# Sidechain swaps in a minibinder for a Devosiaceae plasmid stabilization protein

The target was a plasmid stabilization protein from Devosiaceae, possibly a single domain of it, and the binder was a 63-residue helical miniprotein. Every structure and outcome here was computed, not measured.

Target sequence: MRSVRWSNRADKSLASIFLYLARRNPEAAHAVTHRIVEAGDALGQHSTGRPGRLPHTYVKSLTDISYILSYRIEGRGAAETIVILDVLHSRRGRLPG

Starting design: QDEIEEIVEIFLKNPDDMTVDEIEEELKRVIDPGNKKLLSYTVWFLSYLLRRRRRRRRRRRRR

Co-folded model of the target and the binder:
């Protein structure tokens, strides 16, 4: 099982998503952000994303909620770490704020 | 609602300066008491970010 680290950019994107949804529906804000953090943390157990454009980068699509996790794998072998680089909305294209 | 965003922005800049209890108390000042779901979910969210950031700082202490 690989450790998972969330970049400051990814944390800011999560906060923007939460706040945007919470203005409309706090329950949706919780459900969506919980699903995102669960999916990102699960990458440490199995890296199920597809290769990204850059070497060592990957993209995991959460099609049920229309979000994408951008991540990279740092290190080698047993020292590999999943680094969540950003969280993006696949259809709206922009984050609030 | 902008007040909630302000609290989140302050937290993101200086996460080590607040405890979970302090986060909850600040949110109670700006969230309507009848909106218990907004309060609880916002507390959950900031507490999650706080705990995760503290894991990075303590990080990989090997024993």
């Amino acid at each position: 099982m690989r450790s998972v680290r969330w970049s400051n950019r990814a944390d800011k994107s999560l906060a923007s998503i939460f706040l945007y949804l919470a203005r409309r529906n706090p329950e949706a804000a919780h459900a969506v952000t919980h699903r995102i953090v669960e999916a990102g943390d699960a990458l440490g157990q199995h890296s199920t994303g597809r290769p990204g454009r850059l070497p060592h980068t990957y993209v995991k699509s959460l099609t049920d909620i229309s979000y994408i996790l951008s991540y990279r794998i740092e290190g080698r072998g047993a020292a590999e770490t999943i680094v969540i680089l950003d969280v993006l909305h696949s259809r709206r294209g922009r984050l609030p704020g | 609602q902008d007040e909630i965003e302000e609290i989140v922005e302050i937290f993101l800049k200086n996460p080590d300066d607040m405890t979970v209890d302090e986060i909850e108390e600040e949110l109670k000042r700006v969230i309507d008491p009848g909106n218990k779901k907004l309060l609880s979910y916002t507390v959950w969210f900031l507490s999650y970010l706080l705990r995760r950031r503290r894991r990075r700082r303590r990080r990989r202490r090997r024993r």

The binder's third helix lay along the target, with Tyr41, Trp44, Phe45 and Tyr48 covering a surface that included target Leu14, Phe18, His30 and Val37. Further along, binder Arg52, Arg53 and Arg56 formed salt bridges with target Asp11. The first helix rested against target Leu19 and Arg23. This design began as the current lead, and all swaps below refer to binder residues.

## Trial 1

When Asn35→Met, Tyr41→Ala, Phe45→Met and Arg56→Tyr were introduced, predicted binding weakened. Ala41 kept target Phe18 but no longer reached Pro26, Glu27 or His30, while Met45 let go of target Leu14 and Thr33. Tyr56 gave up the salt bridge to target Asp11, and Met35 found no lasting partner. Any of these losses could have contributed.

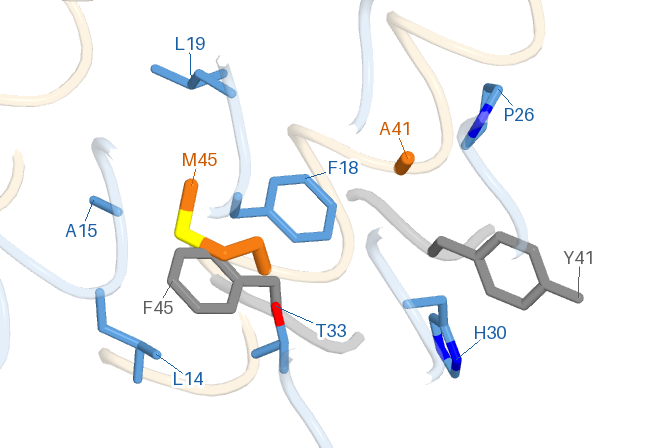
Phe45→Met and Tyr41→Ala near target Leu14, Phe18 and His30, with old side chains gray, new ones orange and target residues blue. The close-ups each come from a single predicted structure, whose polar contacts are dashed; the text counts only contacts that most of the models share.

## Trial 2

Honestly, the Tyr41→Phe, Phe45→Tyr mutant looked like a large step backward in predicted binding. It could not be placed reliably on the target, leaving no new contacts to interpret. Burying a hydroxyl near target Leu14 and Phe18 may have been costly, but so may removing the one on Tyr41.

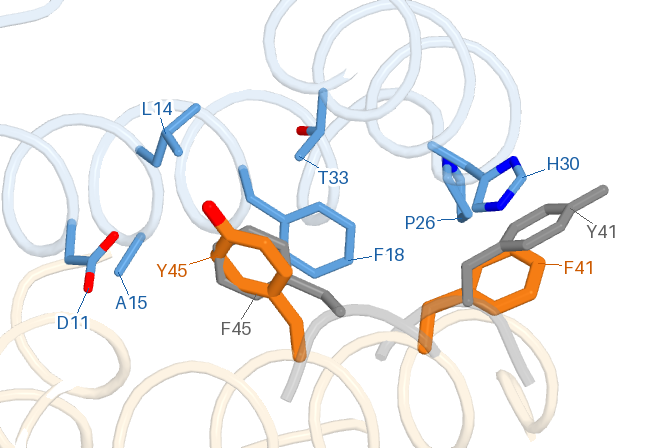
Phe45→Tyr and Tyr41→Phe near target Leu14, Phe18, Pro26 and His30.

## Trial 3

Lys37→Leu, Tyr41→Leu, Phe45→Leu and Arg52→Phe together sharply weakened modelled binding. No trustworthy arrangement of the complex emerged. The swaps removed the rings flanking target Phe18 and charges that had paired with target Glu27 and Asp11, so shape and electrostatics may both have suffered.

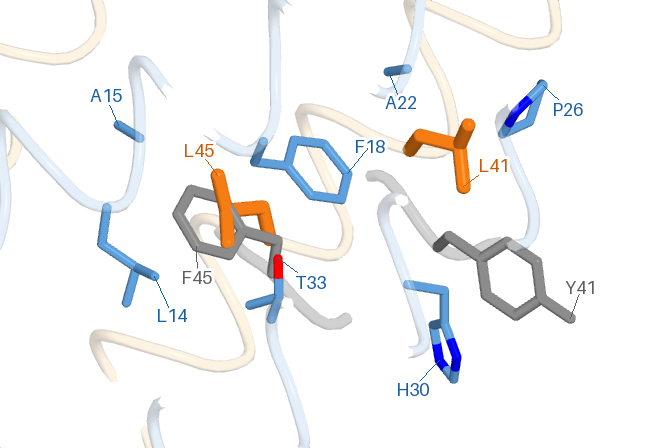
Tyr41→Leu and Phe45→Leu around target Phe18, Pro26 and Thr33.

## Trial 4

Leu12→Arg with Arg53→Met amounted to a downgrade in expected binding. Leu12 had only grazed target Ala15, and Arg12 made no persistent contact. Met53 lost the salt bridge to target Asp11, while binder Glu5 stopped packing against target Leu19. Neither swap could be blamed alone.

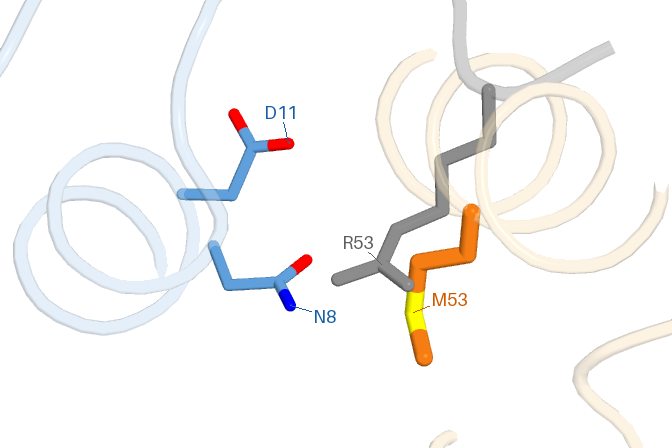
Arg53→Met near target Asn8 and Asp11.

## Trial 5

Under Ile4→Leu and Val8→Phe, predicted affinity moved upward. Leu4 settled against target Leu19, which isoleucine had scarcely reached. Phe8 kept valine's contact with Leu19 and extended to target Ala15 and Phe18. The first helix apparently covered this hydrophobic patch more fully, and the variant became the current lead.

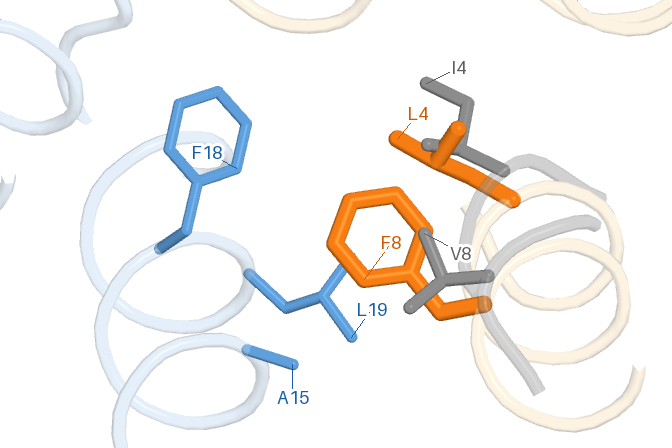
Val8→Phe and Ile4→Leu beside target Ala15, Phe18 and Leu19.

## Trial 6

Entry note: the Met18→Ile variant was predicted to bind less tightly than the current lead. Neither side chain at this loop position held on to the target. Elsewhere, binder Leu12 and Arg56 lost their packing against target Lys12 and Arg5, respectively, though the contacts did not reveal why.

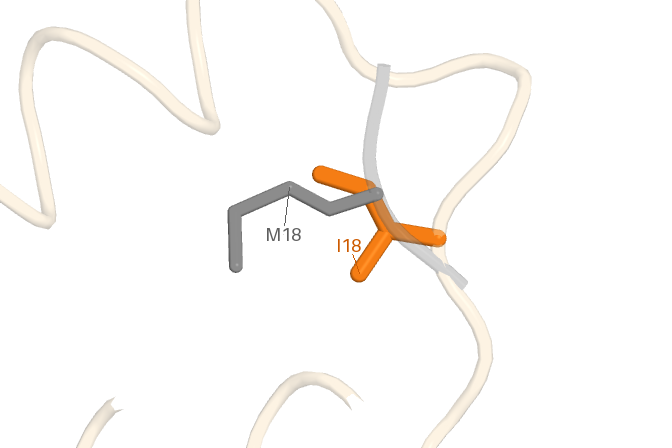
Met18→Ile, with no target residue close enough to draw.

## Trial 7

When Glu6→Arg, Lys37→Arg, Arg52→Asn and Arg59→Lys entered the current lead, computed binding improved. Asn52 stayed against target Trp6 and replaced a salt bridge to Asp11 with close packing and a hydrogen bond. Arg37 preserved the pairing with target Glu27, while Arg6 and Lys59 had no stable partners.

Binder Trp44 gained target Thr33 and Val37, and Tyr48 gained a hydrogen bond to target Trp6, although Arg53 lost its salt bridge. The shorter residue at 52 may have let the helix seat better, but no swap was isolated. All four were carried forward.

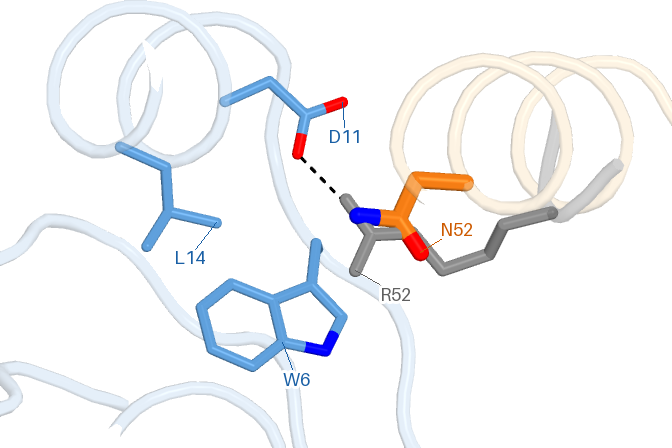
Arg52→Asn beside target Trp6, Asp11 and Leu14.

## Trial 8

The Phe8→Pro, Leu38→Tyr, Phe45→Glu, Arg55→Tyr mutant looked like a major step backward in modelled binding. Its position on the target was too uncertain to read. Proline tends to break helices, and glutamate at 45 would put a charge against target Leu14 and Phe18, making both plausible causes.

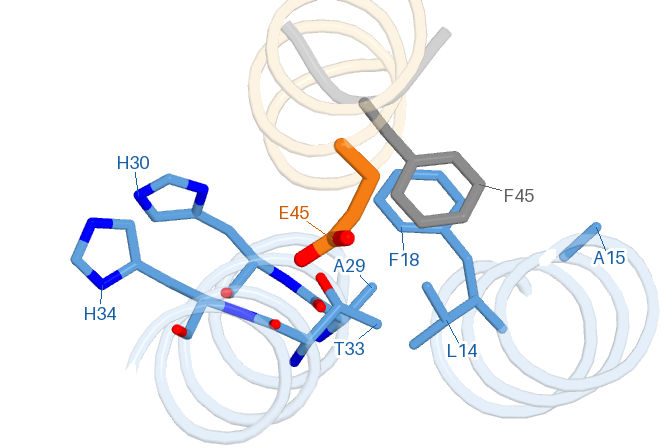
Phe45→Glu, laid onto the earlier design's pose, near target Leu14, Phe18 and Thr33.

## Trial 9

Glu5→Gln, Trp44→His, Leu49→Met and Arg53→Met greatly weakened predicted binding. Trp44 had spanned target His30, Thr33, His34 and Val37, whereas the smaller histidine engaged none of them consistently. Binder Tyr48 and Arg51 also lost their polar links to target Asp41. The other swapped positions kept similar contacts, making the missing indole the likeliest cause.

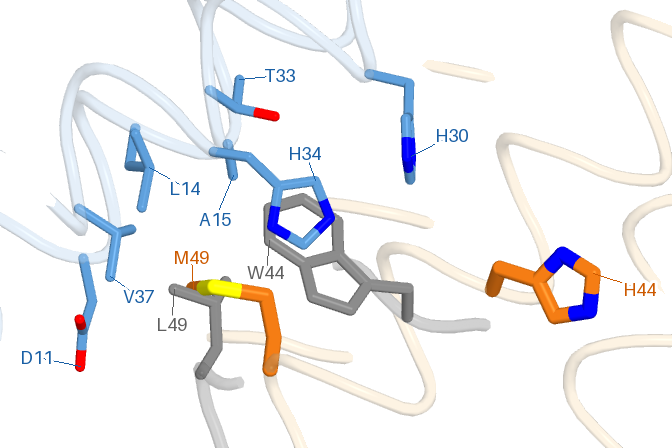
Trp44→His and Leu49→Met near target Asp11, His30, His34 and Val37.

## Trial 10

Tyr48→Phe came out as a downgrade to computed binding. Phe48 packed against target Trp6, Leu14 and Val37, but without the hydroxyl it could not hydrogen bond to Trp6 or Asp41. In this design, the added packing seemingly fell short of replacing those bonds.

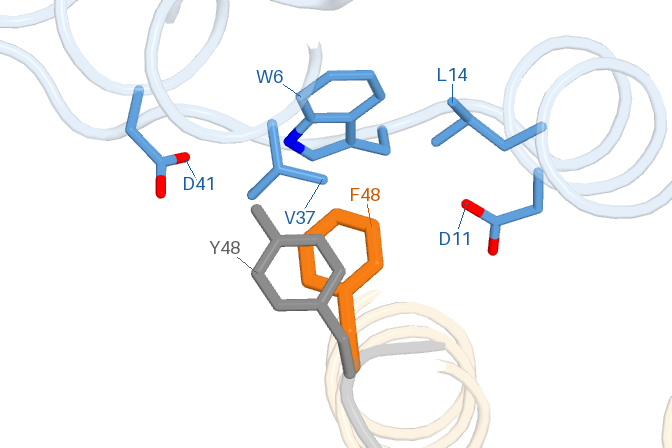
Tyr48→Phe among target Trp6, Leu14, Val37 and Asp41.

## Trial 11

Under Phe8→Met, predicted affinity fell steeply. Methionine still touched target Ala15 and Leu19 but missed Phe18, and binder Trp44 slipped from target Thr33 and Val37. As a lone swap, it suggested that the ring at position 8 helped to seat the wider interface.

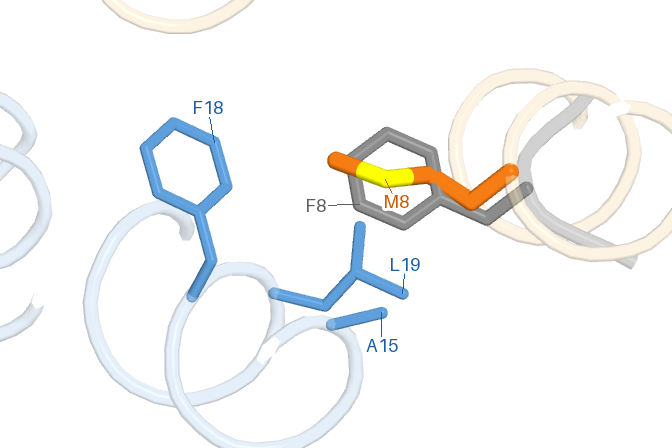
Phe8→Met beside target Ala15, Phe18 and Leu19.

## Trial 12

Entry note: the Asn14→Glu, Phe45→Ile, Tyr48→Phe, Arg55→Ala variant was expected to bind less tightly than the current lead. Ile45 retained target Phe18 but lost Leu14, Ala15 and Thr33, and Phe48 again traded hydrogen bonds for packing. Positions 14 and 55 had little contact before or after, so the aromatic swaps were the likelier causes.

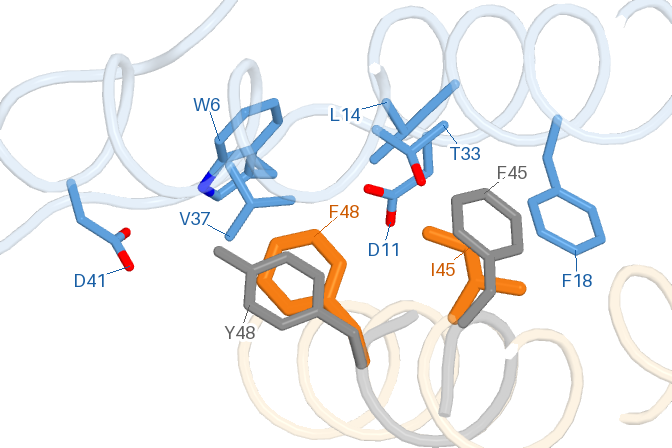
Tyr48→Phe and Phe45→Ile near target Trp6, Phe18, Thr33 and Asp41.

## Trial 13

When Arg53→Ala was introduced, predicted binding improved. Arginine had only brushed target Asp11 in the current lead, and alanine did likewise, so the contacts did not explain the gain. Alanine's helix preference or reduced charge crowding in the arginine-rich tail may have helped. This variant became the current lead.

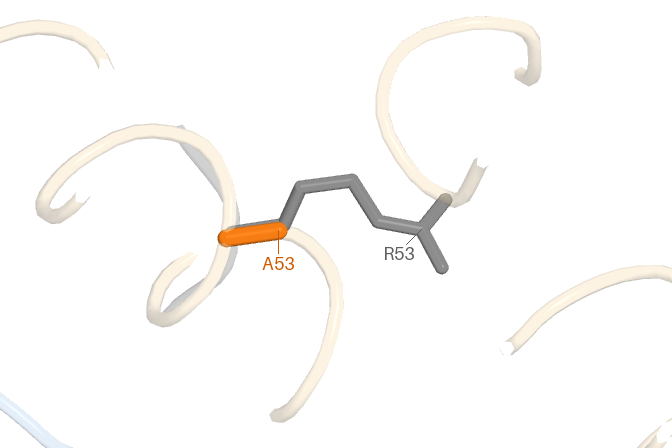
Arg53→Ala, with no target residue near enough to be shown.

## Trial 14

Honestly, the Phe11→Val, Tyr48→Phe mutant looked like a wash for modelled binding. Position 11 had no regular target contact either way, though neighboring Leu12 gained packing against target Asp11. Phe48 again lost the hydrogen bonds to target Trp6 and Asp41, so the hydroxyl's value apparently depended on the surrounding sequence. The current lead stayed.

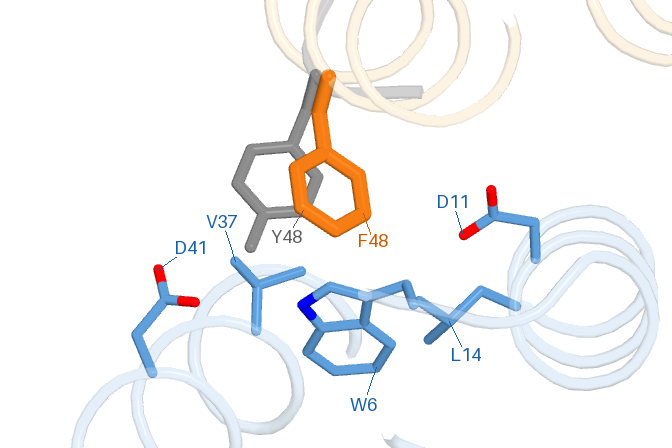
Tyr48→Phe near target Trp6, Asp11, Val37 and Asp41.

## Trial 15

Gln1→Met, Lys28→Arg, Phe45→Leu and Asn52→Arg severely weakened expected binding. Met1 added contact with target Leu19 and Ala22, and Arg28 stayed off the interface. Leu45 held only target Phe18. Arg52 restored its salt bridge to target Asp11, but binder Trp44 lost target Val37 and Tyr48 lost its bond to target Trp6. Poorer seating of the third helix was a plausible explanation.

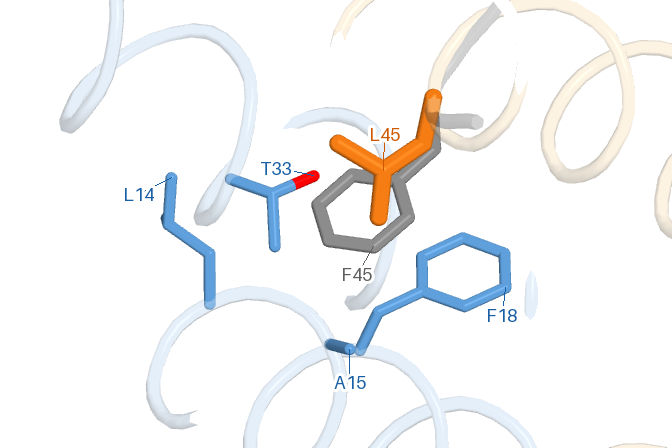
Phe45→Leu among target Leu14, Ala15, Phe18 and Thr33.

## Trial 16

Lys59→Arg proved a downgrade to predicted binding. Lys59 had by now come to rest against target Arg5. Arginine kept that packing but brought its positive charge close to Arg5, suggesting repulsion. Binder Glu5 also lost its salt bridge to target Arg23.

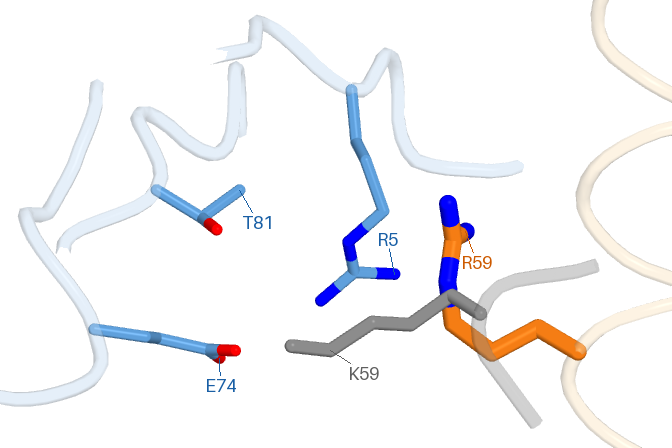
Lys59→Arg near target Arg5, Glu74 and Thr81.

## The resulting design

The best design came from trial 13 and carried Ile4→Leu, Glu6→Arg, Val8→Phe, Lys37→Arg, Arg52→Asn, Arg53→Ala and Arg59→Lys. Its interface was modelled with confidence, and its predicted binding was far better than the starting design's.

Final sequence: QDELERIFEIFLKNPDDMTVDEIEEELKRVIDPGNKRLLSYTVWFLSYLLRNARRRRRKRRRR

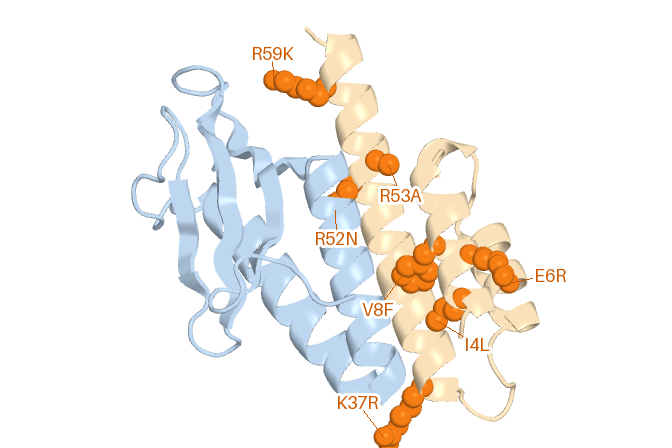
The whole final complex, with the target pale blue, the binder pale orange and side chains that differ from the start as orange spheres.

## What this target wants from a binder

The predictions favored large aromatics over the target's helical face: binder Phe8, Tyr41 and Phe45 around target Phe18, and Trp44 across target His30 to Val37, with Leu4 covering target Leu19. Phe8 had the most direct support. Every variant that replaced Tyr41, Trp44 or Phe45 fared worse, though always alongside other swaps.

At the polar edges, the favored design had Tyr48 bonding to target Trp6 and Asp41, although phenylalanine was tolerated in one setting. It also placed Arg37 against target Glu27, and Asn52 and Arg56 against target Asp11. Alanine was preferred to arginine at 53, and lysine to arginine at 59.

The predictions argued against shrinking the central rings, burying polar groups at 45, crowding target Arg5 with positive charge, or assuming that a loop residue away from the interface, such as binder Met18, can be changed freely.